Side-chain swaps in a minibinder against a DUF1840 domain

This site on a DUF1840 domain-containing protein from Gammaproteobacteria posed a problem of mixed chemistry. Its short strands and loops placed hydrophobic side chains among acidic, basic and polar ones, so a binder had to cover the former without stranding the latter. All structures and outcomes here came from computation, not measurement.

Target sequence: MVTFKTNSHRNIDMFTGDAHAMLKLMGLSTTVPSALRAEDVPAALERLQQAIENIQTPPQTMEPDEAEEEGDEADKPIALKTRAEPLIGLLATAARANEHVIWE

Starting binder sequence: SAWARRLRAAVRRLVRAVRESPEDIEENRRAFEAAEAVVGERGKSEALRVLRASEGDEDLEWDYLETRAKYKRLEREYEERQ

Backbone model:
């Protein structure tokens, strides 16, 4: 279990595997505990949001049948977005408040 | 204020200890516990506010948060090797 924290938002808990996935999408190491400087929060948030959008909207060169073949419970991109939404809220709050973010 | 000066001094001591001697877990623990005791007197939100107001090129709030995370990683590694 990894908990993300900033001063102006409630804590966000997630399973370690999900936390590592989010950190990778933000372009950060998966080292825990760790911290993110306030000035770097907006860029990390943007990277997370962009990565989620890229997964849900694959490049035009991806096979359409591949996208359809992955339409069962492995509709992973939608589930990933849902699991990311609480963290996105915390990061957005930290970005607006110019606050550091920690996770441990 | 006297509390604010004590807080900054304790945090600076913690940051120096962990950065300069990360292997000295006992010294780092003493510094960590001393800093957390001062933080606890008025709570984390107030402590971070004071550290954020540090002067010059010093970013004491960031130094505290980064070092606190590093100390906890070092402590966990030490315990796993016991």
């Amino acid at each position: 279990m990894v908990t993300f924290k900033t001063n102006s938002h409630r804590n966000i808990d997630m399973f370690t595997g999900d936390a590592h996935a989010m950190l990778k999408l933000m372009g950060l190491s998966t080292t825990v505990p760790s911290a993110l400087r306030a000035e770097d929060v907006p860029a990390a948030l943007e990277r997370l949001q962009q990565a989620i959008e890229n997964i849900q909207t694959p490049p035009q060169t991806m096979e359409p049948d591949e996208a359809e073949e992955e339409g069962d419970e492995a509709d992973k991109p939608i589930a990933l977005k849902t699991r990311a939404e609480p963290l996105i809220g915390l990061l957005a709050t930290a970005a607006r408040a110019n606050e550091h973010v920690i996770w441990e | 204020s006297a509390w604010a000066r004590r807080l900054r001094a304790a945090v600076r001591r913690l940051v120096r200890a962990v950065r300069e001697s990360p292997e000295d877990i006992e010294e780092n623990r003493r510094a960590f516990e001393a800093a957390e005791a001062v933080v606890g007197e008025r709570g984390k939100s107030e402590a971070l506010r004071v550290l954020r107001a540090s002067e010059g090129d010093e970013d004491l709030e960031w130094d505290y948060l980064e070092t606190r995370a590093k100390y906890k990683r070092l402590e966990r590694e030490y315990e796993e090797r016991q």

The 82-residue helical binder met the target through helix 3, helix 4 and the loop between them. Each trial was built on and compared with the reference, the best design up to that point.

The first trial put arginine in place of Lys44, a helix 3 residue that grazed the target's Ile102. The modelled interface improved, and the swap was kept. Arg44 lightly touched the target's Lys5, Thr6 and Asn7 as well as Ile102, so its longer reach and broader tip may have helped.

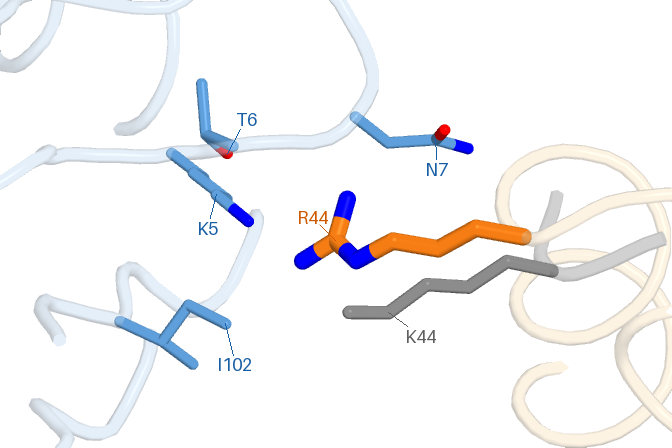
Arginine (orange) in place of Lys44 (gray), with the target's Lys5, Thr6, Asn7 and Ile102 in blue. Only one of the repeated predictions is pictured each time, with dashes for its possible hydrogen bonds; the discussion ignores those that don't recur across predictions.

Trial 2 put tyrosine in place of both Arg52 and Glu61. From helix 3, Arg52 had hydrogen-bonded to the target's backbone at Ala97 and Asn98, while Glu61 on helix 4 lay against the target's His100. The modelled interface deteriorated sharply. No reliable binding arrangement emerged. Tyrosine could hardly mimic arginine's several hydrogen-bond donors, but either swap might have been responsible.

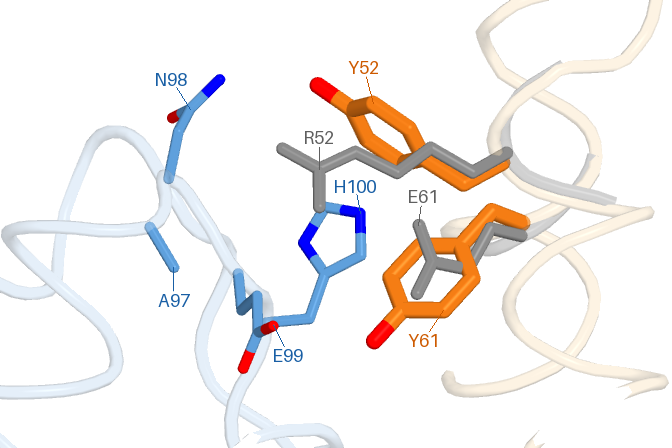
Tyrosines in place of Arg52 and Glu61, overlaid on the earlier pose by target residues Ala97 to His100.

Trial 3 placed serine in place of Asp59, the loop residue that formed a salt bridge with the target's Arg37. A large deterioration of the modelled interface followed, leaving the binder's placement uncertain. Serine carried no charge, so the likely cause was the loss of that ion pair.

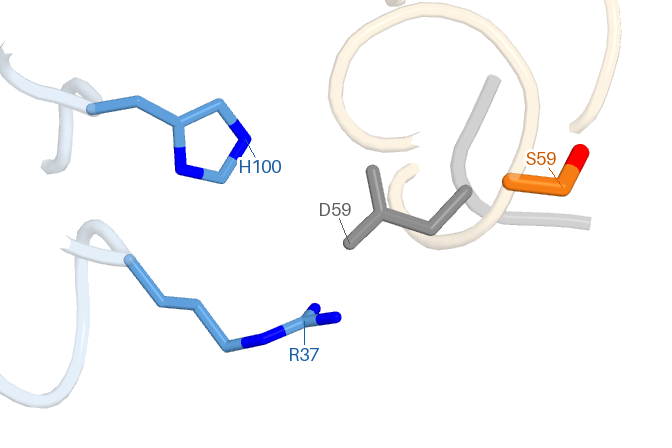
Serine in place of Asp59, near the target's Arg37 and His100.

In trial 4, proline stood in place of Ala69, which had nestled against the target's Pro33 and Ser34. The modelled interface deteriorated badly, and no dependable pose was found. Lacking a backbone amide hydrogen, proline probably disturbed helix 4 in the middle of its contact face.

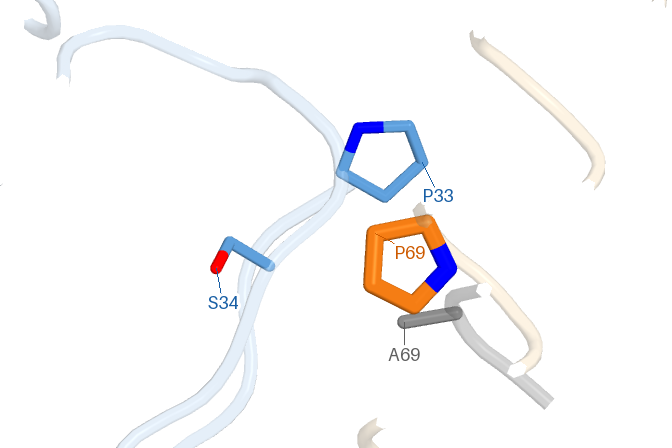
Proline in place of Ala69, beside the target's Pro33 and Ser34.

Trial 5 combined phenylalanine in place of Trp3 with tyrosine in place of Arg68. Trp3, on helix 1, had no consistent contact with the target; Arg68, on helix 4, was salt-bridged to the target's Glu104. Together the swaps improved the modelled interface, and both entered the reference. Phe3 stayed out of contact, whereas Tyr68 packed against Ile102 and Glu104 and hydrogen-bonded to the latter. The target's Asn7 also gained a backbone hydrogen bond with binder Ser45 and packing from Leu48. Tyrosine plausibly suited these mixed neighbours, though this trial alone could not separate the swaps.

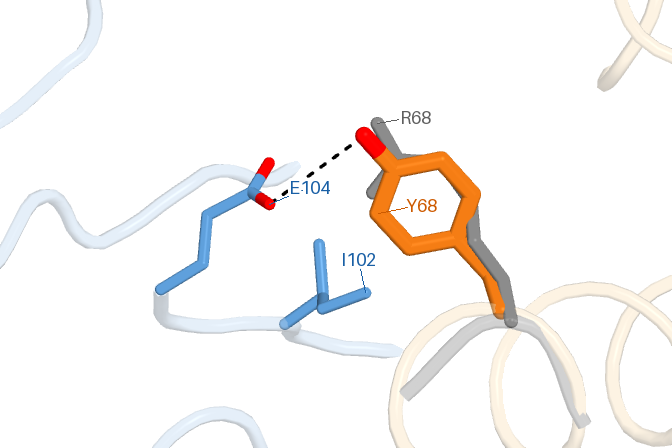
Tyrosine in place of Arg68, with the target's Ile102 and Glu104.

Trial 6 paired glutamate in place of Arg49 with phenylalanine in place of Trp62. Arg49, on helix 3, had brushed the target's Asn7, and Trp62, on helix 4, had covered the target's Ala35, Leu36, Arg37 and His100. Here the modelled interface deteriorated greatly. The binder adopted a different pose, with Glu49 out of steady contact and Phe62 touching the same patch plus Ile102. Either the smaller ring or the reversed charge could have shifted it.

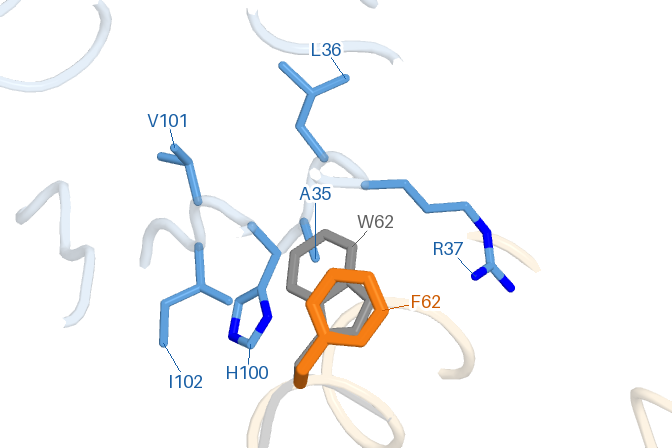
Phenylalanine in place of Trp62 by the target's Ala35 to Arg37 and His100 to Ile102, with the old binder overlaid on the new pose.

Trial 7 introduced tyrosine in place of Leu48 and asparagine in place of Glu61, which had rested on the target's Asn7 and His100, respectively. The result was a steep deterioration of the modelled interface. Both replacements kept those partners, and binder Asp59 gained a hydrogen bond to His100, but Ser45 lost its backbone bond to Asn7. Added bulk at 48 or lost charge at 61 may have been the cause.

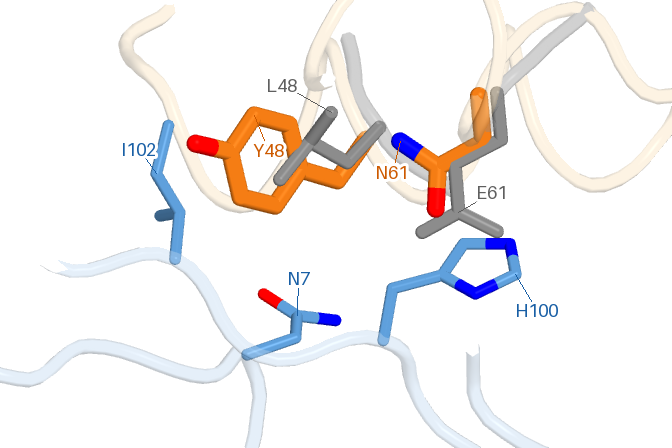
Tyrosine in place of Leu48 and asparagine in place of Glu61, with the target's Asn7, His100 and Ile102.

Trial 8 used isoleucine in place of Glu61, the neighbour of the target's His100, as its only swap. The modelled interface deteriorated severely, with no trustworthy pose. A branched hydrocarbon apparently could not supply the reach or charge that glutamate offered beside the histidine.

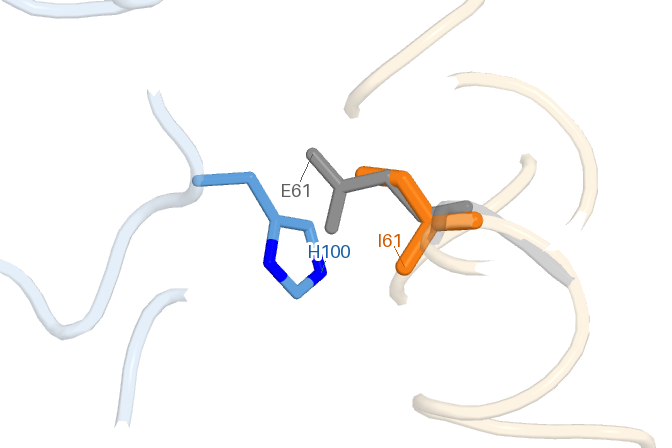
Isoleucine in place of Glu61, overlaid on the earlier pose by the target's His100.

Trial 9 returned to the contact with the target's Pro33 and Ser34, with tyrosine in place of Ala69. This made the modelled interface deteriorate heavily, and the binder found no convincing position. The ring was probably too large where helix 4 passed close to the target. Together with the proline result, this suggested a need for a small, helix-friendly residue.

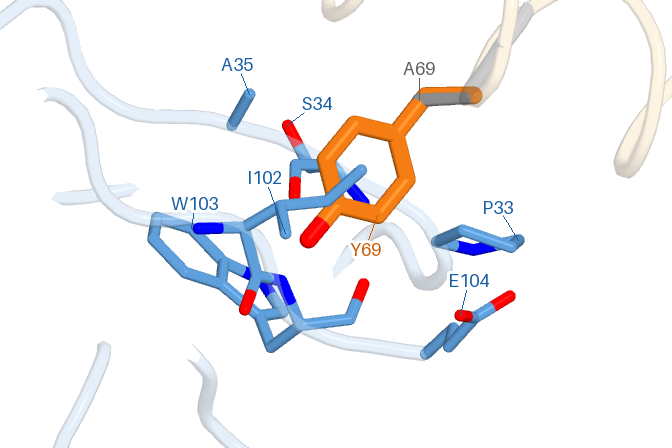
Tyrosine in place of Ala69, overlaid on the earlier pose near the target's Pro33 to Ala35 and Ile102 to Glu104.

Trial 10 joined glutamate in place of Ser45 to phenylalanine in place of Trp62. Ser45, on helix 3, had hydrogen-bonded to the target's Asn7, while Trp62 spanned the target's Ala35 to Arg37 and His100. The modelled interface deteriorated by a wide margin, and the pose could not be established. Glutamate may have crowded Asn7. Both trials containing Phe62 had now fared poorly, which cast suspicion on it, although neither isolated it.

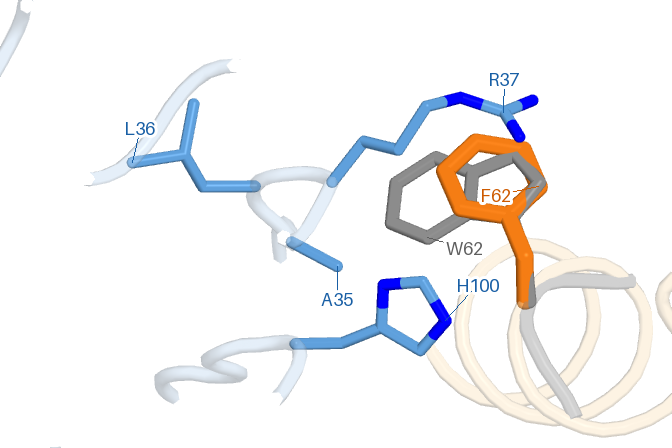
Phenylalanine in place of Trp62, overlaid on the earlier pose by the target's Ala35, Leu36, Arg37 and His100.

Trial 11 set threonine in place of Arg76, a helix 4 residue hydrogen-bonded to the backbone of the target's Val32. The modelled interface improved, making this the new reference. Thr76 had no persistent target contact, so the contacts did not explain the gain, though they showed the old bond to be dispensable.

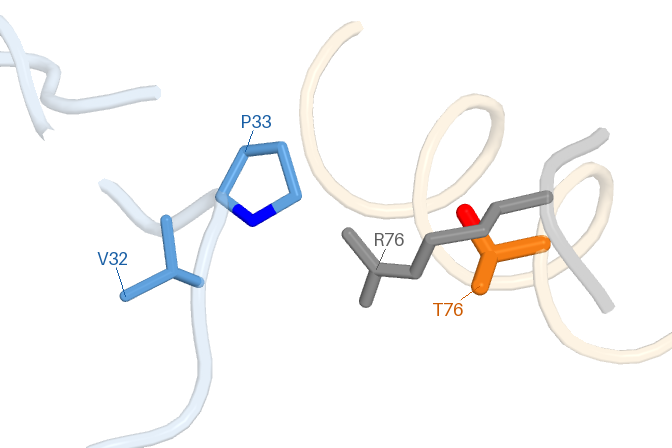
Threonine in place of Arg76, near the target's Val32 and Pro33.

Trial 12 tested threonine in place of Glu61, which still lay against the target's His100. The deterioration in the modelled interface was large. Thr61 made no steady contact, and the target's Asn7 lost both its backbone bond with Ser45 and its packing with Leu48. Every replacement at 61, polar or hydrophobic, had removed the negative charge, making that a plausible common cause.

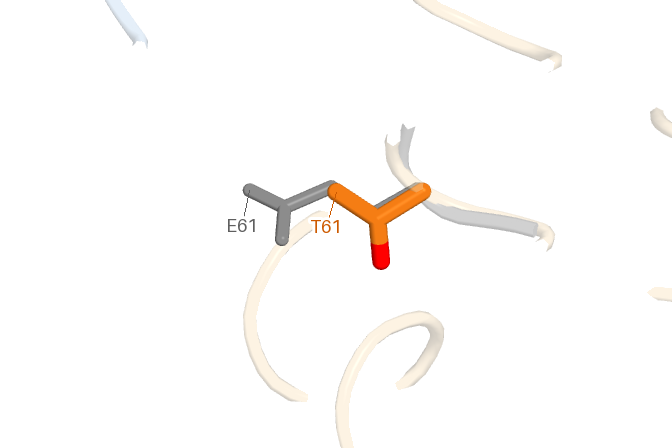
Threonine in place of Glu61, with the old binder overlaid on the new pose and no target residue near enough to draw.

Trial 13 put glutamate in place of Arg44, then lightly touching the target's Lys5, Asn7 and Ile102. The modelled interface deteriorated strongly. Glu44 fell out of contact, and the same two Asn7 interactions disappeared. New links, a salt bridge from binder Arg52 to target Glu99 and a hydrogen bond from binder Asp59 to target His100, did not compensate. Position 44 seemed to prefer a long, basic side chain.

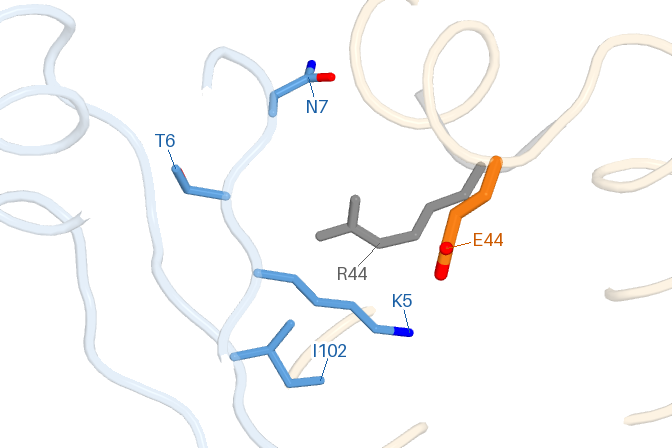
Glutamate in place of Arg44, with the target's Lys5, Thr6, Asn7 and Ile102.

Trial 14 put arginine in place of Tyr68, which had packed on the target's Ile102 and Glu104 and hydrogen-bonded to Glu104. With this swap the modelled interface deteriorated. Arg68 recovered its salt bridge but lacked the packing on Ile102. Because Phe3 remained, the comparison isolated a benefit from tyrosine, probably its combination of ring and hydroxyl.

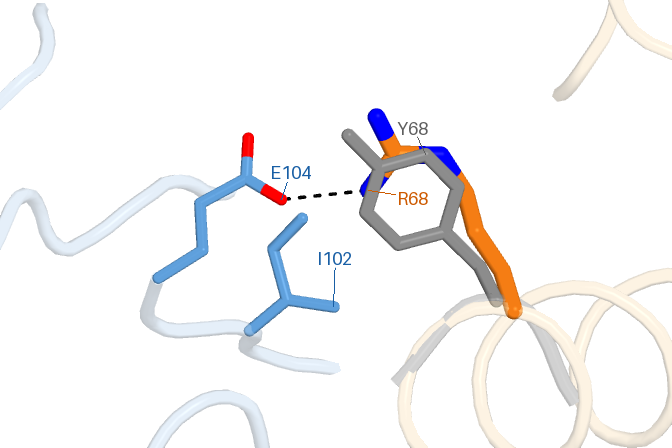
Arginine in place of Tyr68, beside the target's Ile102 and Glu104.

Trial 15 had glutamine in place of Asp59, the salt-bridge partner of the target's Arg37. The modelled interface deteriorated drastically and yielded no credible pose. Glutamine, like serine, could form hydrogen bonds but was neutral, strengthening the inference that the charge mattered.

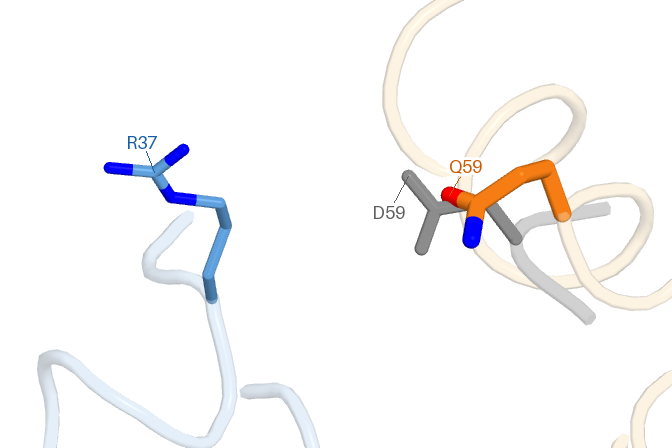
Glutamine in place of Asp59, next to the target's Arg37.

Trial 16 brought threonine in place of Tyr68, the ring over the target's Ile102 and Glu104. A major deterioration of the modelled interface resulted. Thr68 made no lasting contact, and binder Lys72 paired with Glu104 instead. The two Asn7 interactions vanished, as did Arg52's bond to the target's Ala97 backbone. A hydroxyl on so short a side chain apparently could not reach the strand.

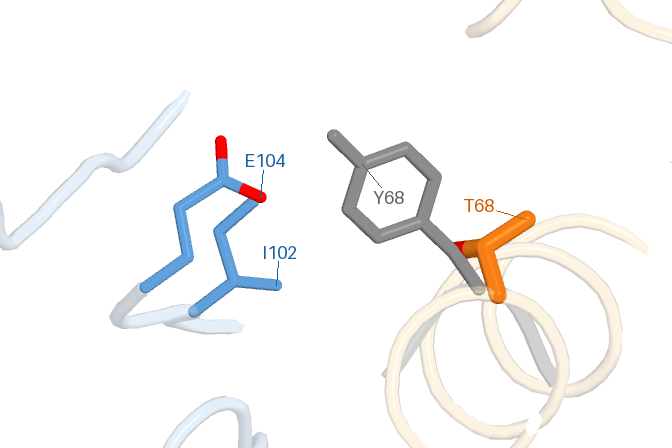
Threonine in place of Tyr68, with the target's Ile102 and Glu104.

The best design was the one from trial 11, carrying Phe3, Arg44, Tyr68 and Thr76. Its modelled interface was confidently predicted and greatly improved over the start.

Final binder sequence: SAFARRLRAAVRRLVRAVRESPEDIEENRRAFEAAEAVVGERGRSEALRVLRASEGDEDLEWDYLETYAKYKRLETEYEERQ

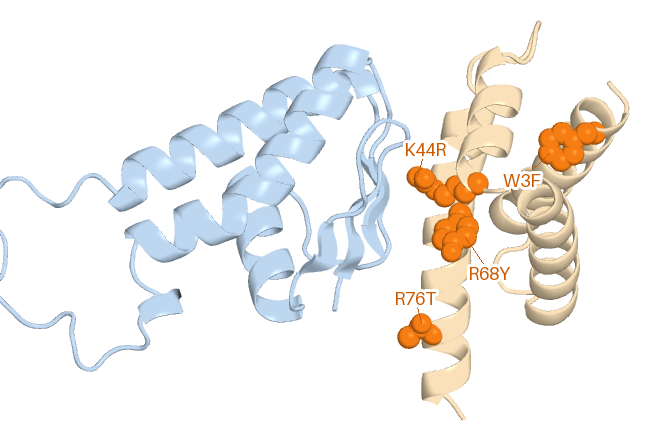
The final complex, with the target pale blue, the binder pale orange and the side chains changed from the start as orange spheres.

For this target, the predictions favored aspartate at binder position 59 opposite the target's Arg37, glutamate at 61 beside His100, alanine at 69 against Pro33 and Ser34, tyrosine at 68 over Ile102 and Glu104, and arginine at 44. They more tentatively supported keeping Trp62 on the Ala35 to Arg37 patch, Ser45 and Leu48 at Asn7, and Arg52 at the Ala97 and Asn98 backbone, since these were changed only in pairs. Binder Leu65, Lys72 and Arg73 also carried contacts but went untested, while position 76 needed no contact. The predictions weighed against neutral residues at 59 or 61, proline or bulk at 69, a short side chain at 68 and an acid at 44.